User: The target is a tetratricopeptide repeat protein: MSEERRRGVDLFNEAWRLMETREDDDRLLHIAHASRYHWGEAEECKPENLARGEWQVSRVYTVLGRAEPAIWHAQRCLGHCEQNGIGDWDLAYGYEALARAHALAGNGEAAEWKSKAREAGDAIADPEGREHFDEDFATL

The starting minibinder is: MSVEERIIRDALELGEYSGFTPEQVEEYREYFEREVARVPPERLPALLALVRRLSRRARFAGDDDVYRGLGLAVAAIRKVEELAR

The two are predicted to dock like this:
């Protein structure tokens, strides 16, 4: 893998760790954005990479209690999926991110996105991927 | 190094290979089943949770070979748990 992709992947994994420990929320936010940036700079970047980067940034803002940026990046995640014909696992997570972000905002849109996320999640082809999605969905 | 740490290391190292022929997959499956059987049954739920957390991260990162290697470890843990019932 290219150097840009390696940086993006390493930062992505560190963001997961910091979301769990919450030991440094400022660093967490910085590296989530940096991860997304480096994936976008990699020569082998695919639209799925951008969608997943935006998904993680949305989740980080949700963990930090910031509804507006969480919605924004969830919309970008879904946008990459729709603009590029990406379905299955990535599409389901686009809906999941929107459901989570709107629930944080306390507005009336969360239920509709949750319904879309459930439907898309049930259609995920990979059984292991479907289990991962179901575990995330259960926290909505 | 614990048996659990060795299982995780070996699953991650499989992700560095370019090939997973049916014969290789069967060999890896048998290997992980033997190693997982050495883990005390009361520690299997924690091992499964950890390996599945790594699997989720690999899936999101697009680390397909790592995802497959961790998937083999998950399958072995589940099989050993089932046989222990």
């Amino acid at each position: 893998m290219s150097e840009e992709r390696r940086r993006g992947v390493d930062l992505f994994n560190e963001a997961w760790r910091l979301m769990e420990t919450r030991e440094d929320d400022d660093r967490l936010l910085h590296i989530a954005h940096a991860s997304r940036y480096h994936w976008g700079e990699a020569e082998e970047c695919k639209p799925e990479n951008l969608a997943r980067g935006e998904w993680q940034v949305s989740r980080v803002y949700t963990v930090l209690g910031r509804a507006e940026p969480a919605i924004w990046h969830a919309q970008r995640c879904l946008g990459h999926c729709e603009q590029n014909g990406i379905g299955d696992w990535d599409l389901a997570y686009g809906y999941e991110a929107l459901a989570r972000a709107h629930a944080l905002a306390g507005n009336g849109e969360a239920a509709e996105w949750k319904s879309k996320a459930r439907e898309a999640g049930d259609a995920i082809a990979d059984p292991e991927g479907r289990e991962h999605f179901d575990e995330d969905f259960a926290t909505l | 190094m614990s048996v659990e740490e060795r299982i995780i290391r070996d699953a991650l190292e499989l992700g560095e290979y370019s090939g997973f022929t049916p014969e290789q997959v069967e060999e890896y499956r048998e290997y992980f089943e033997r190693e997982v059987a050495r883990v005390p049954p009361e520690r299997l739920p924690a091992l499964l949770a950890l390996v599945r957390r790594l699997s989720r991260r690999a899936r999101f990162a697009g680390d397909d070979d790592v995802y497959r290697g961790l998937g083999l470890a998950v399958a072995a843990i589940r099989k050993v748990e089932e046989l222990a019932r």

Where do they meet?

Expert: Binder helices 3 and 4 face a mostly helical site with aromatic residues (F12, W16, W55, W89, Y93) and an acidic stretch around H132 (D126, E128, E131, E135, D136). All structures and outcomes here are computed predictions, untested by experiment.

User: Binder R53, in helix 3, only grazes target E20. Is R53→K worth pursuing?

Expert: Yes, it is predicted to bind better and is carried forward. K53 forms a salt bridge with E20, perhaps because the shorter lysine positions its charge better. Target E128 also trades salt bridges with binder R52 and R78 for a hydrogen bond with binder S55.

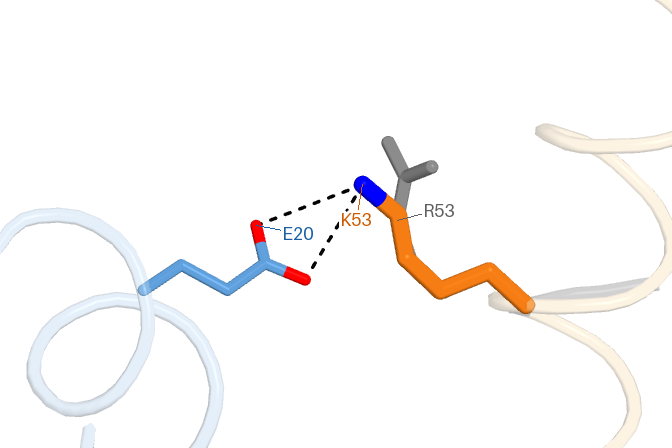
R53→K beside target E20, with the old side chain gray, the new one orange and the target blue. Here and below, any dashes link polar atoms that lie close in one sampled model; the discussion ignores those that don't recur across predictions.

User: Binder G62, in a loop, brushes target R5 and R52. How does G62→Q alter the interaction?

Expert: The predicted interaction is greatly diminished. The mutant has no reliable placement, so contacts cannot explain why; the loop may need glycine's flexibility or small size.

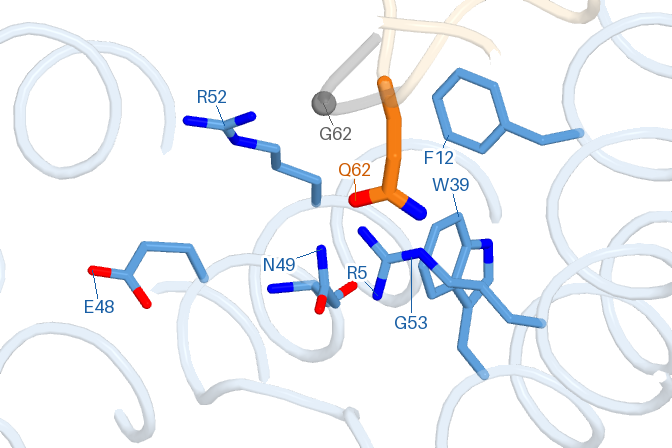
G62→Q with nearby target residues including R5, W39 and R52.

User: Binder F60, in helix 3, nestles among target F12, W16, R52, W55, W89 and Y93. Does binding rise after F60→V?

Expert: No, predicted binding falls sharply. Valine reaches only F12 and W55, probably leaving much of this aromatic pocket empty.

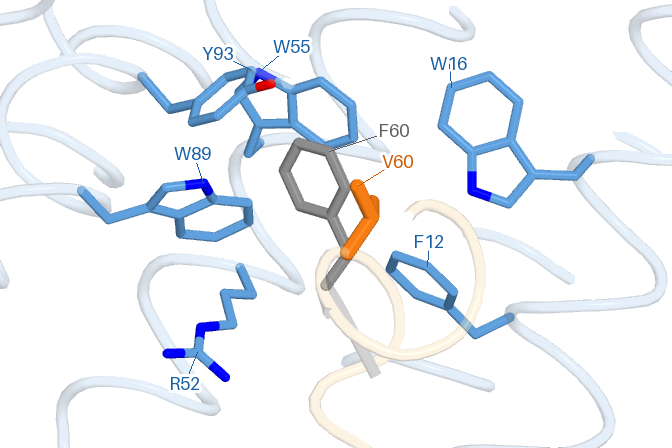
F60→V amid target F12, W16, R52, W55, W89 and Y93.

User: Binder Y67, in helix 4, rests against target E128 and hydrogen-bonds to D126 and the G129 backbone. Does Y67→K leave binding intact?

Expert: No, it severely impairs modelled binding, and no dependable bound arrangement emerges. A positive charge apparently cannot replace tyrosine's ring and hydroxyl, even beside acidic residues.

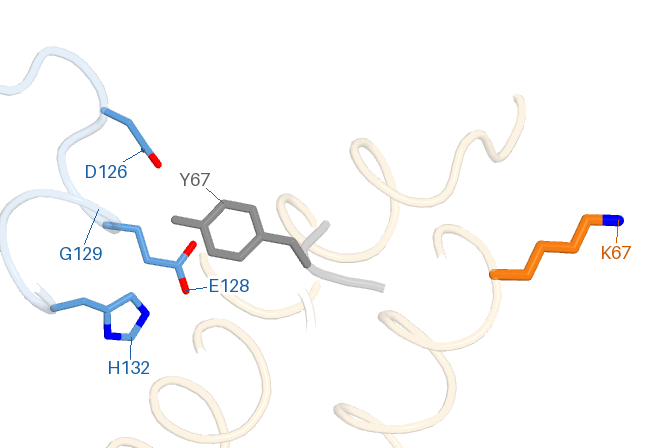
Y67→K laid onto the earlier design's pose, with target D126, E128, G129 and H132.

User: Is F60→D, back in the aromatic pocket, an upgrade?

Expert: No, it is a large predicted downgrade. Aspartate touches only target F12, and binder S55 loses its hydrogen bonds to the target. Burying a small, charged group among rings is probably costly.

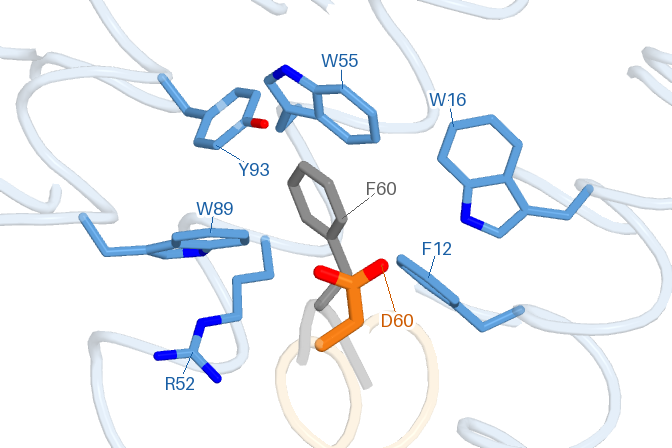
F60→D with target residues including F12, W55 and W89.

User: Binder R56, in helix 3, lies against target W16 and H132 and pairs with D136, though near the target's positive R59. Is R56→S worth pursuing?

Expert: No, it is expected to bind far worse. Serine keeps only the H132 contact, and binder F60 loses target W16. Arginine's reach and salt bridge seem to outweigh any repulsion.

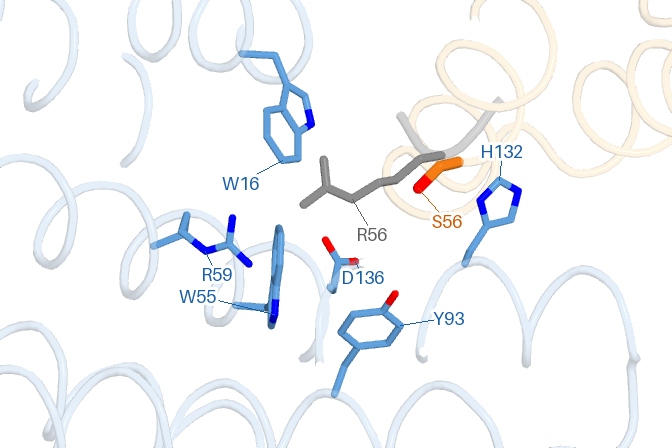
R56→S with target residues including W16, R59, H132 and D136.

User: How does Y67→H, replacing the tyrosine that meets target D126, E128 and G129, affect the interaction?

Expert: The modelled interaction is much weaker. Histidine makes no lasting target contact, and binder R52 and S55 let go of target H132. The smaller ring may be too short for tyrosine's hydrogen bonds.

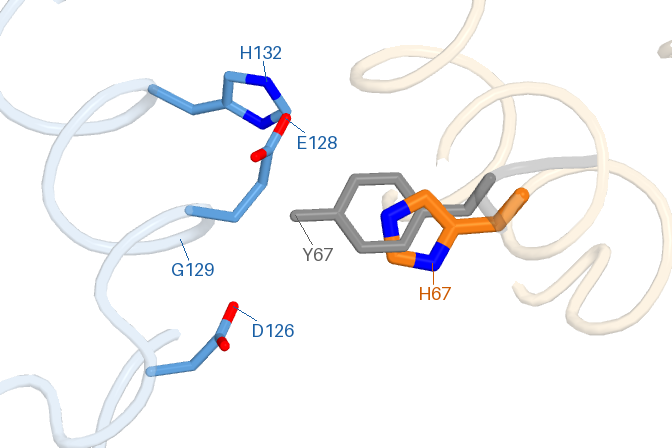
Y67→H near target D126, E128, G129 and H132.

User: Does binding rise when F60→R replaces the ring in the aromatic pocket?

Expert: No, computed binding falls steeply, with no trustworthy placement for the mutant. The pocket probably disfavors a buried charge.

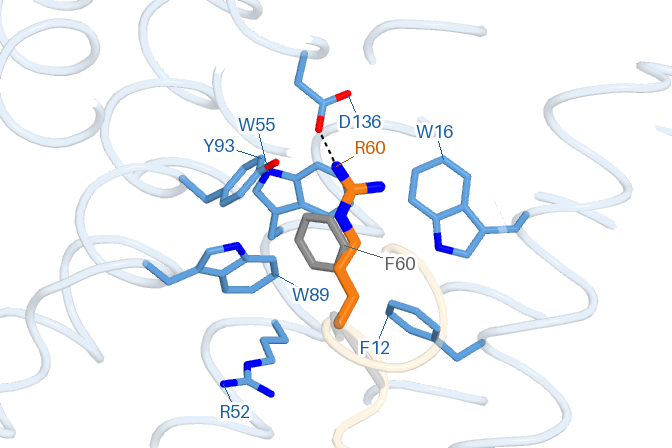
F60→R with target residues including F12, W55, W89 and D136.

User: Binder R52, in helix 3, forms salt bridges with target E131 and E135 and a hydrogen bond with H132. Does R52→W leave binding intact?

Expert: Yes, and predicted binding improves, so W52 joins K53 in the best design so far. Tryptophan lies across target E128, E131, H132 and E135 and hydrogen-bonds to E135. Broad packing may be worth more here than salt bridges that compete with water.

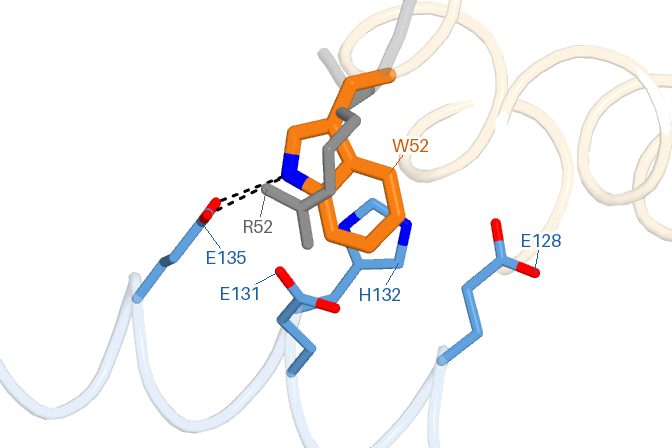
R52→W against target E128, E131, H132 and E135.

User: Binder F60 now touches target F12, W16, W55, W89 and Y93. Is F60→R an upgrade with W52 in place?

Expert: No, it is again a large predicted downgrade. This time arginine keeps those contacts except Y93 and pairs with target D136, but sits near target R59. Binder R56 loses D136 and W16, so competition between the binder's arginines may add to the cost of burying charge.

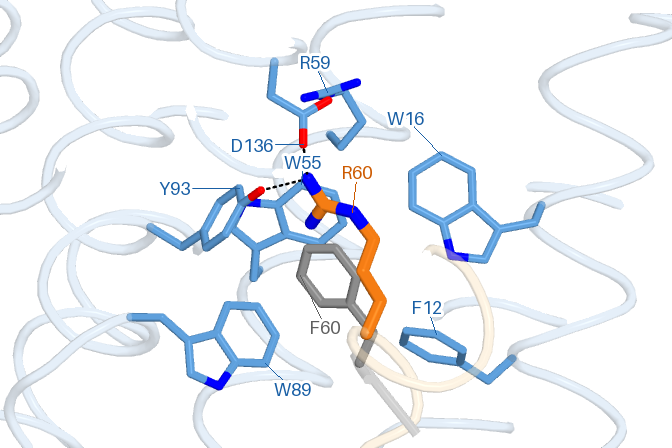
F60→R with target residues including W16, R59 and D136.

User: Is F60→I, in the same pocket, worth pursuing?

Expert: No, it is predicted to bind far worse. Isoleucine keeps target F12, W55 and W89 but misses W16 and Y93, suggesting that being hydrophobic is not enough.

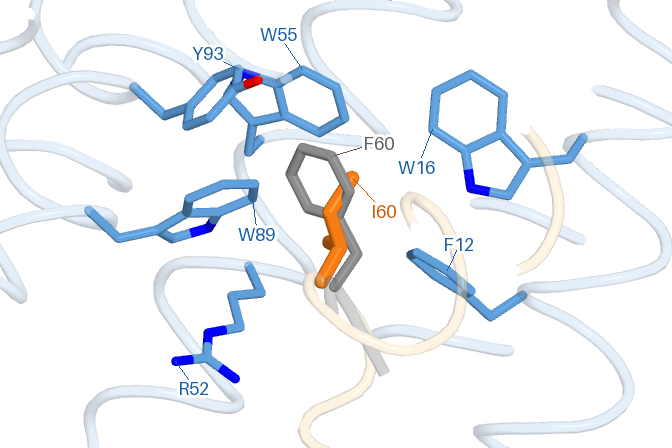
F60→I amid target F12, W16, R52, W55, W89 and Y93.

User: How does F60→L alter the interaction at those aromatic residues?

Expert: The computed interaction is greatly diminished. Leucine retains the pocket contacts except target Y93, but its branched shape probably fits them less closely than a flat ring.

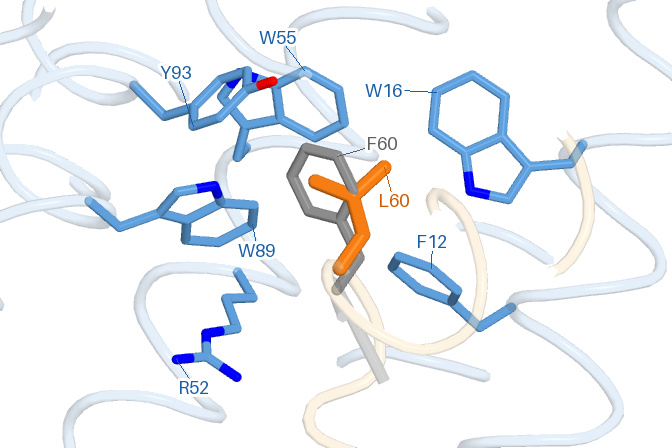
F60→L with target residues including W16, W55 and Y93.

User: Binder R59, in helix 3, leans on target W89 and has a backbone hydrogen bond with the like-charged target R52. Does binding rise after R59→L?

Expert: No, predicted binding stays about flat, and the binder keeps R59. Leucine still touches W89 but sheds both the hydrogen bond and the charge repulsion, which may offset each other.

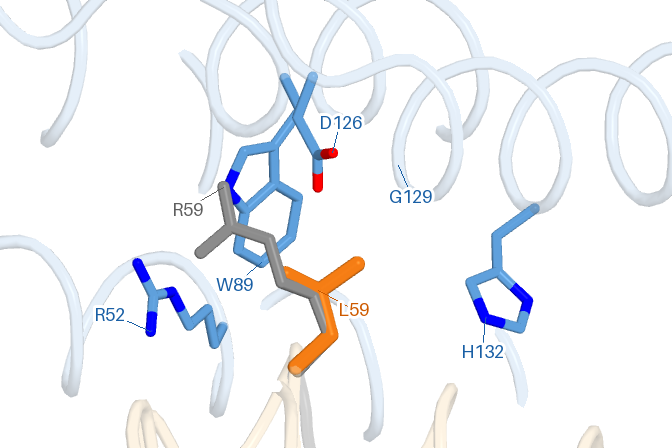
Binder R59→L with target residues including R52 and W89.

User: Binder W52 covers target E128, E131, H132 and E135. Does W52→S leave binding intact?

Expert: No, it badly impairs predicted binding. Serine merely skims H132. This position seems to need a large side chain, such as arginine or tryptophan, to reach the target.

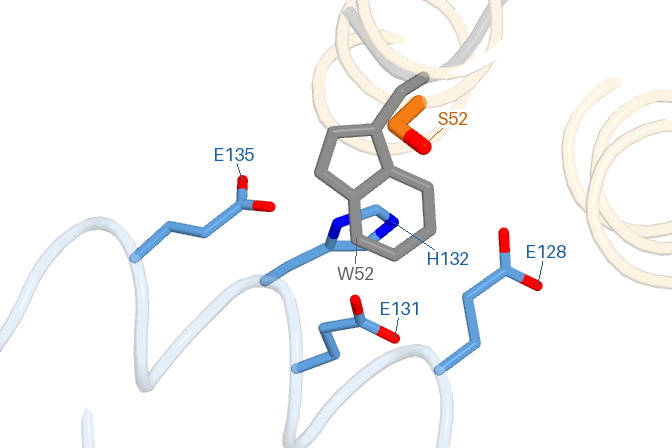
W52→S beside target E128, E131, H132 and E135.

User: Binder Y67 still meets target D126, E128 and G129. Is Y67→H an upgrade alongside W52?

Expert: No, it is a predicted downgrade, though milder than before. Histidine now touches and hydrogen-bonds to E128 but misses D126 and G129, again suggesting too little reach. Binder S55 also loses its hydrogen bond to target H132.

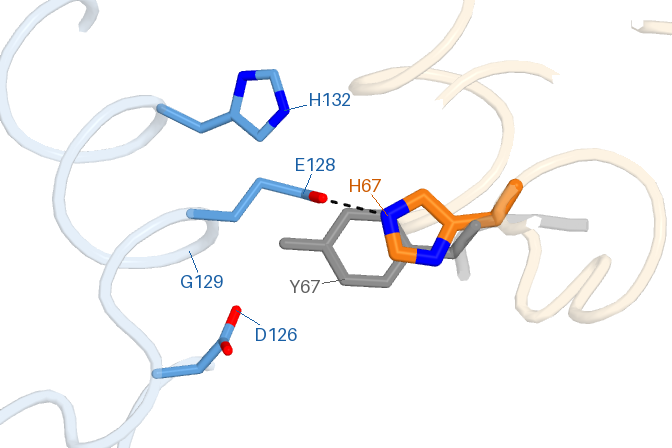
Y67→H beside target D126, E128, G129 and H132.

User: Binder K53 pairs with target E20. Is K53→Y worth pursuing?

Expert: No, it is expected to bind far worse. Tyrosine only grazes target N13, W16, R17 and E20. A new hydrogen bond from binder R57 to N13 apparently cannot make up for the lost salt bridge.

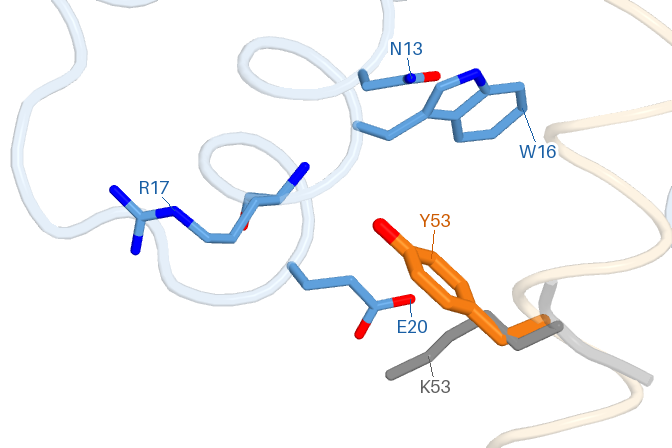
K53→Y near target N13, W16, R17 and E20.

User: How does F60→M, replacing the ring in the aromatic pocket, alter the interaction?

Expert: The predicted interaction is diminished, though less than with the other mutations here. Methionine keeps target F12, W55, W89 and Y93, losing W16. Its flexible chain may follow the pocket without filling it as phenylalanine does.

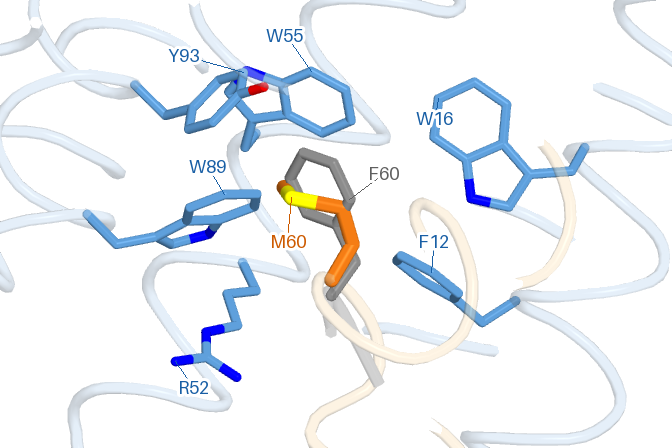
F60→M amid target F12, W16, R52, W55, W89 and Y93.

User: Which design is best overall?

Expert: The one carrying R53→K and R52→W, which is predicted to bind far better than the start, with a confidently modelled interface.

Its sequence is: MSVEERIIRDALELGEYSGFTPEQVEEYREYFEREVARVPPERLPALLALVWKLSRRARFAGDDDVYRGLGLAVAAIRKVEELAR

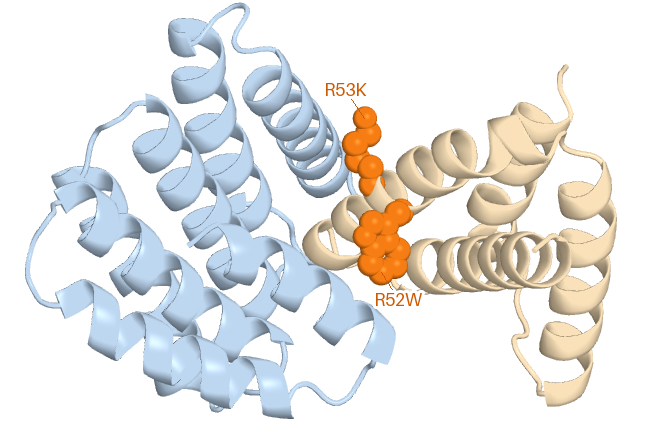
The final complex, with the target pale blue, the binder pale orange and binder W52 and K53 as orange spheres.

User: What does this target want from a binder?

Expert: The predictions favor three aromatic anchors on the binder: F60 filling the aromatic pocket, W52 spread over target H132 and its neighboring glutamates, and Y67 reaching target D126 and G129. They also favor well-placed positive charges, with binder K53 meeting target E20 and binder R56 meeting target D136. Binder position 59 accepts leucine as well as arginine.

They argue against charged or aliphatic residues at binder position 60, serine at 52 or 56, tyrosine at 53, lysine or histidine at 67, and glutamine in place of the loop's G62. Even on the acidic stretch, shape and reach appear to matter more than charge alone.